Interviewer: What is the target?

Designer: CsgC, a curli assembly protein from Enterobacteriaceae. The binder is a nanobody that sits mainly against its strands. Structures and outcomes alike are computed here, so every binding verdict is a prediction rather than a measurement.

Interviewer: The target sequence is MYTMVLLAALSNQIVFDAQQQGSVWTVVPQVLLAQDCECQIQVEAVRKGSSGNSNTRQRSQAHIKGNAPFQVSRLAINVEPGDDLIIKVSVSDGKTVNLTQQWSPPGTL

The starting nanobody is QVQLQESGGGLVQAGGSLRLSCAASGSVSDGNLMGWYRQAPGKQREFVAISLRRIIDYAGSVKGRFTISRDNAKNTVYLQMNSLEPEDTAVYYCNVQYGGRAYWGQGTQVTVSA

A model of the two together, with the target as the first chain:
């Protein structure tokens, strides 16, 4: 818990809050920046599976306040065994801010 | 719990090539997202390439020059870097997502001279 707070204080990052219920993953990407940003945010979800493939993109503008978590969106995605899923979040102001982070469901341990 | 060890960095002239390797400990498999990021001095860490089975993606600035690949038997991800430019100079970091957490290596320095 407090390890996350320490990282937010030291560097720009994108983290993913993810929860699973059954085959559905609920994923909430969060952006933590050291400074205020008028940023473009792109969220892309790529899923490849036996029942088909999908690729969705959304792009938005946001005023992101520095040193506070910014919730990008809430995604609910059905993931069957054997499906591959990547959620990619990009945050940019066209100048000094240029972050990209991907997330996938945890594999079998 | 997962440790990552990058290798293969170094000094190379523009136009040259390098191959980075990142060995992962633990039970990492092809179902775990692995990738490469880089950080130049004074800049933020930026995305380079990722691999999850058949899903492969690259940053626009490296498409066509860099290739990510994996040897799942060795839990190792590679980054073949061709046609290197001075702008590729950075510390390159390996990343894996495992058990709901992201793990990072210590990085390997790549320096491209004009």
């Amino acid at each position: 818990m407090y390890t996350m707070v320490l990282l937010a204080a030291l560097s720009n990052q994108i983290v993913f809050d993810a929860q699973q219920q059954g085959s559905v993953w609920t994923v909430v990407p969060q952006v933590l920046l050291a400074q205020d940003c008028e940023c473009q945010i792109q969220v892309e979800a790529v899923r490849k599976g036996s029942s088909g493939n999908s690729n969705t993109r959304q792009r938005s503008q946001a005023h992101i306040k520095g040193n506070a978590p910014f919730q990008v969106s809430r995604l609910a995605i059905n993931v069957e065994p054997g499906d591959d899923l990547i959620i990619k979040v990009s945050v940019s102001d066209g100048k000094t801010v240029n972050l990209t982070q991907q997330w996938s469901p945890p594999g079998t341990l | 719990q997962v440790q990552l060890q990058e290798s293969g960095g170094g000094l190379v002239q523009a136009g040259g090539s390098l191959r980075l390797s990142c060995a992962a400990s633990g039970s990492v498999s092809d179902g775990n997202l692995m990738g490469w990021y880089r950080q130049a001095p004074g800049k933020q860490r930026e995305f380079v390439a990722i691999s999850l089975r058949r899903i492969i993606d690259y940053a626009g600035s490296v498409k066509g020059r860099f290739t990510i690949s994996r040897d799942n038997a060795k839990n190792t991800v590679y980054l073949q870097m061709n046609s290197l430019e001075p702008e590729d100079t950075a510390v390159y970091y390996c990343n894996v997502q495992y058990g709901g957490r992201a793990y990072w290596g210590q990085g390997t320095q790549v320096t491209v001279s004009a």

Numbering is sequential along each chain, without an antibody scheme. What is the site like?

Designer: The target offers hydrophobic V46 and I86, charged K48, D84 and K88, and a stretch from T100 to S104. The binder meets these with its CDR loops and framework residues such as Y37 and F47.

Interviewer: Binder I55, in CDR2, rests on target V46, K48, D84 and I86. Is I55->Y worth it?

Designer: Probably not; binding is predicted to fall. Tyrosine keeps target V46 and I86 but loses K48 and D84, which may be the cost in this setting.

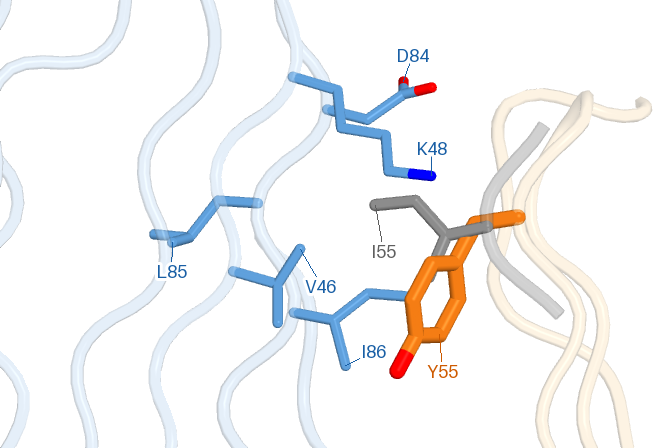
I55->Y near target V46, K48, D84 and I86, with the old side chain gray, the new orange and target residues blue. Only one of the repeated predictions is pictured each time, with dashes for its possible hydrogen bonds; the text counts only contacts that most of the models share.

Interviewer: Binder L33, in CDR1, touches target I86 and Q102 through S104; I50, in CDR2, touches I86 and Q102. Is L33->I + I50->Y worth synthesizing for tighter binding?

Designer: No, it is predicted to bind worse. Both positions keep their partners, but binder Y37 trades its hydrogen bond with target Q101 for one to the T100 backbone, and binder F47 and L52 lose contacts. The new shapes may disturb their neighbors, though neither can be blamed alone.

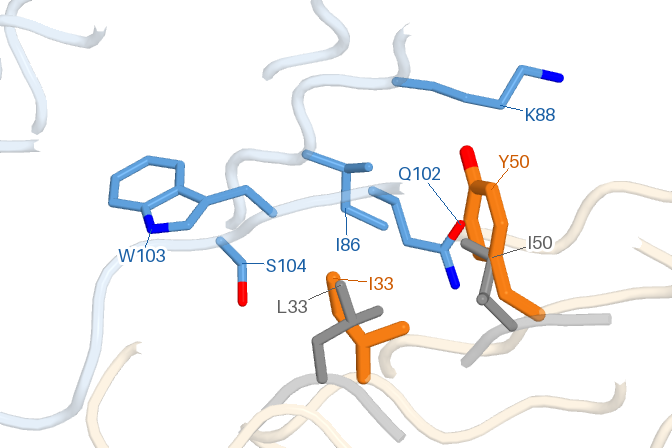
L33->I + I50->Y beside target I86, Q102, W103 and S104.

Interviewer: Describe the predicted affinity change from I50->K alone, at that contact with target I86 and Q102.

Designer: Predicted affinity falls sharply, and no reliable bound arrangement emerges. A positive charge probably sits badly between hydrophobic I86 and the target's own K88.

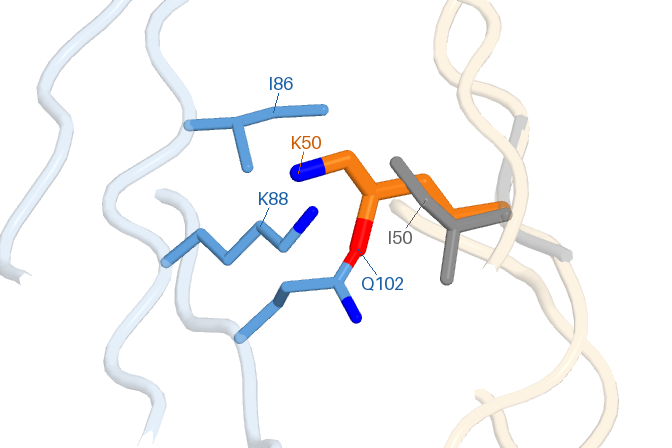
I50->K with target I86, K88 and Q102.

Interviewer: I'm thinking about I55->V, where isoleucine reaches target V46, K48, D84 and I86. Worth it?

Designer: Probably not; a large drop in binding is predicted, with no dependable docking. Valine is one carbon smaller and may be too short to cover the patch.

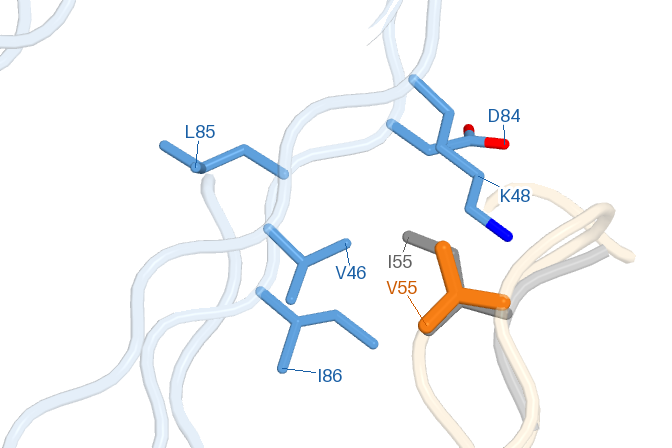
I55->V facing target V46, K48, D84 and I86.

Interviewer: Binder A102, in CDR3, has no lasting target contact. Should I make A102->H for tighter binding?

Designer: Yes, the prediction favors it. Histidine lies against target Q101 and hydrogen-bonds to it and to the Q102 backbone, a bond binder Q97 gives up. A polar ring seems well suited to this glutamine-rich strand. This variant becomes the current lead.

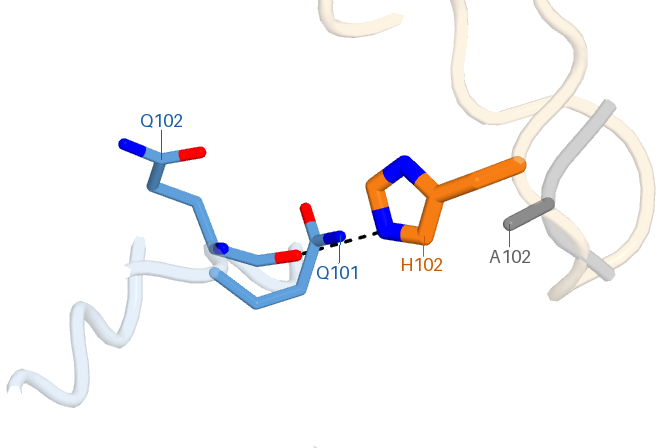
A102->H next to target Q101 and Q102.

Interviewer: In this lead, binder I55 touches target V46, K48 and D84 through I86. What does I55->Y do to predicted affinity now?

Designer: It rises, and the mutation is kept. Tyrosine again contacts just target V46 and I86, while binder Y37 gains a hydrogen bond to the target's T100 backbone. The contacts don't clearly explain the reversal; binder H102 may seat the nanobody so that the ring fits better.

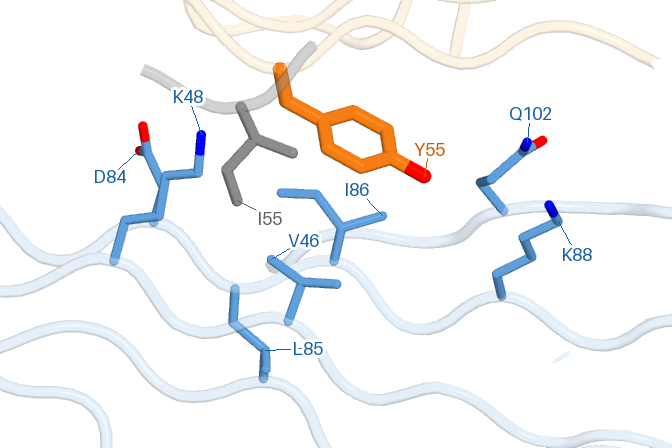
I55->Y among target V46, K48, I86, K88 and Q102.

Interviewer: Binder L52, in CDR2, leans on target D84 and I86. Binder Q97, in CDR3, touches target W103 and hydrogen-bonds to the S104 backbone. Is L52->M + Q97->N worth it?

Designer: Probably not; weaker binding is expected. Methionine adds target S104, but asparagine only grazes the strand, and binder H102 loses its backbone bond. The missing hydrogen bonds are a plausible cause, though the pair doesn't separate the mutations.

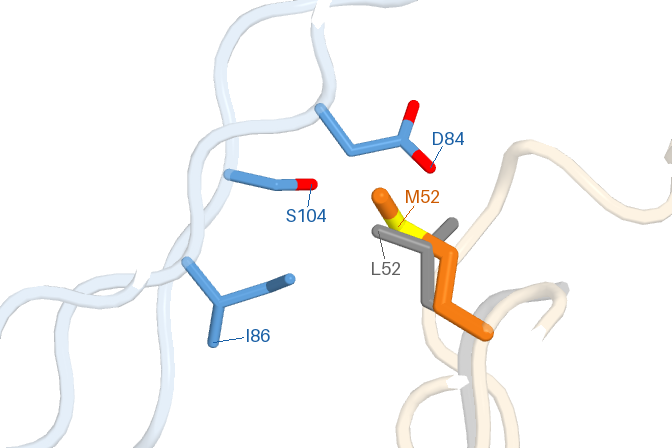
L52->M with target D84, I86 and S104.

Interviewer: Binder D57, in CDR2, forms a salt bridge with target K88 and a hydrogen bond with Q102. G99, in CDR3, brushes target P106. Is D57->L + G99->I worth synthesizing?

Designer: No, it is predicted to bind far worse, without a trustworthy complex. Leucine cannot pair with lysine's charge, and isoleucine may restrict the loop. Either could be responsible.

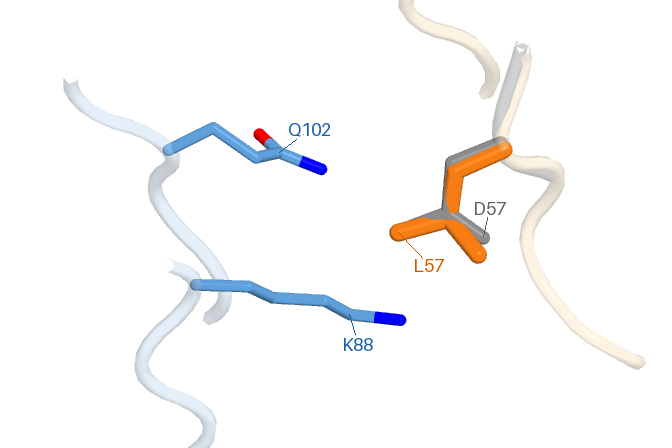
D57->L near target K88 and Q102, with the variant laid onto the earlier design's pose.

Interviewer: Binder S27, in CDR1, makes no stable target contact. Describe the predicted effect of S27->A.

Designer: Predicted affinity holds about steady. Alanine makes no stable contact either, so the hydroxyl seems dispensable. The current lead stays.

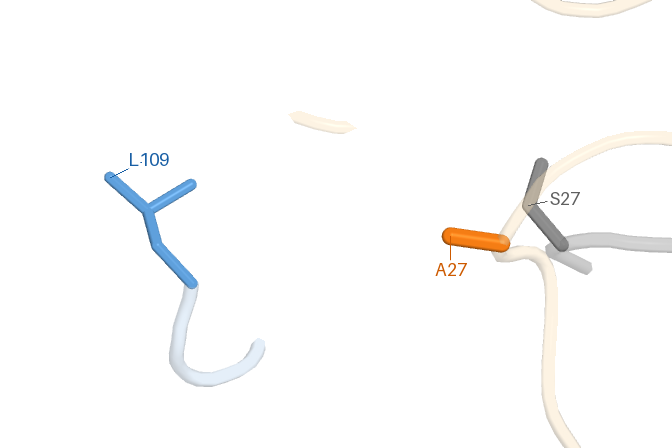
S27->A shown with target L109.

Interviewer: How about S29->A + L52->F? Binder S29, in CDR1, has no regular partner, and L52 touches target D84 and I86.

Designer: Probably not worth it; predicted binding falls steeply. Alanine stays clear of the target, while phenylalanine adds target S104, which binder L33 exchanges for I86. The rigid ring may crowd L33, or the loop may need its serine.

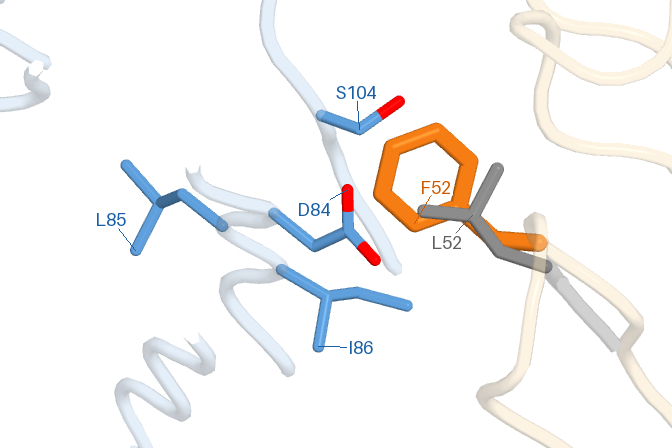
L52->F beside target D84, I86 and S104.

Interviewer: Binder N95, at the base of CDR3, only skims target Q101. Is N95->M worth making for tighter binding?

Designer: Probably not; predicted binding looks much the same. Methionine also skims Q101. Binder H102 gains target F16 while binder Y37 loses its bond to the T100 backbone, perhaps an even trade. The current lead keeps N95.

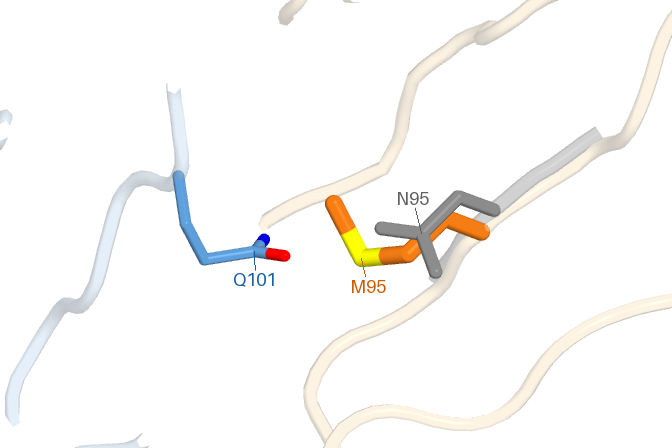
N95->M near target Q101.

Interviewer: Binder Y55 sits on target V46 and I86. How does predicted affinity respond to Y55->L?

Designer: It falls. Leucine adds target K48, D84 and L85, but binder L33 loses target S104 and binder Y37 loses its T100 backbone bond. With binder H102 present, the ring may support a better overall seating, so touching more residues need not help.

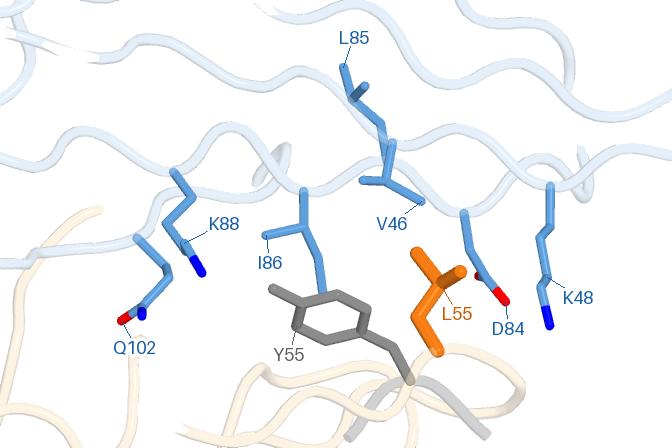
Y55->L facing target V46, K48, D84, L85 and I86.

Interviewer: In CDR3, binder Q97 holds target W103 and the S104 backbone, and G100 lightly touches target P106. Is Q97->S + G100->R worth it?

Designer: Probably not; a heavy loss of binding is predicted, and the binder's placement becomes uncertain. Serine may be too short for the backbone bond, and arginine may overcrowd the loop.

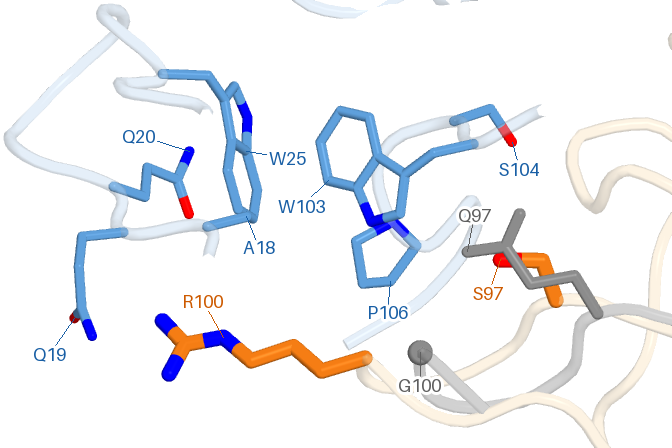
Q97->S + G100->R with target residues including W103, S104 and P106.

Interviewer: Would you synthesize Q97->N alone, at that same contact with target W103 and S104?

Designer: No, it is expected to bind much worse, with no convincing pose. Asparagine keeps the amide but is one carbon shorter, which suggests that reach matters here.

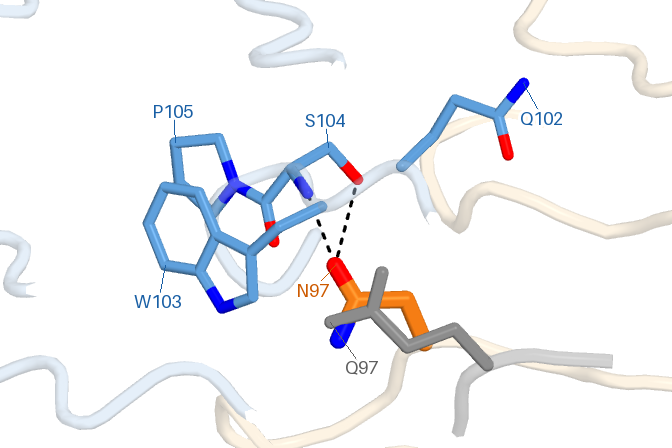
Q97->N beside target Q102, W103, S104 and P105.

Interviewer: Binder S29 has no persistent target contact. Describe the predicted change from S29->M.

Designer: Predicted affinity drops sharply. Methionine finds no partner either, yet binder L33 loses target S104 and binder Y37 its T100 backbone bond. Serine may help shape CDR1, which would also fit the variant containing S29->A, but direct contacts offer no explanation.

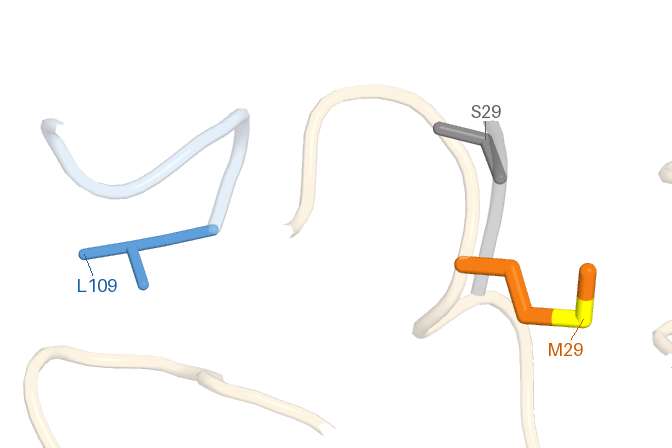
S29->M shown with target L109.

Interviewer: Binder L52 touches target D84 and I86, and N95 grazes target Q101. Is L52->M + N95->M worth it?

Designer: Probably, yes. A gain in binding is predicted, and both are kept. Binder M52 extends to target S104, while M95 still only grazes Q101. Since N95->M alone changes little, flexible M52 probably supplies the gain, though it may depend on M95. Its earlier setback likely reflects Q97->N.

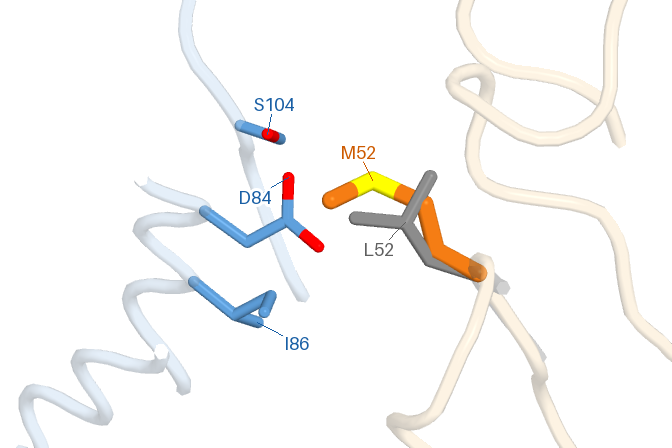
L52->M against target D84, I86 and S104.

Interviewer: Which design is best overall?

Designer: That one, carrying L52->M + I55->Y + N95->M + A102->H. It is predicted to bind far better than the start, with a confidently modelled interface.

Its sequence is QVQLQESGGGLVQAGGSLRLSCAASGSVSDGNLMGWYRQAPGKQREFVAISMRRYIDYAGSVKGRFTISRDNAKNTVYLQMNSLEPEDTAVYYCMVQYGGRHYWGQGTQVTVSA

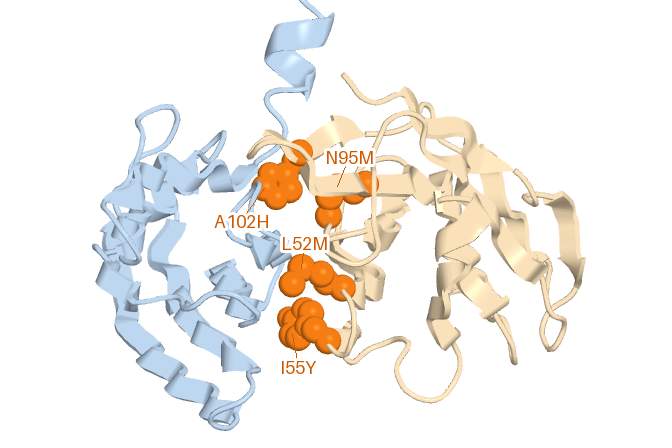
The final complex, with the target pale blue, the binder pale orange and side chains that differ from the start as orange spheres.

Interviewer: So what does this target want from a binder?

Designer: The predictions favor hydrogen bonds along target T100 through S104, from binder Y37, a full-length glutamine at 97 and histidine at 102, with binder L33, F47 and I50 packing alongside. Around target I86, they favor flexible methionine at binder 52, paired here with M95, and tyrosine at 55 once H102 is present. The best design also retains two salt bridges, binder R53 to target D84 and binder D57 to target K88.

In the binder, the predictions argue against lysine at 50, valine at 55, shortening Q97 and replacing S29, despite its lack of contacts. Phenylalanine at 52, losing D57's charge and bulk at G99 or G100 look risky too, though each appears only alongside another mutation.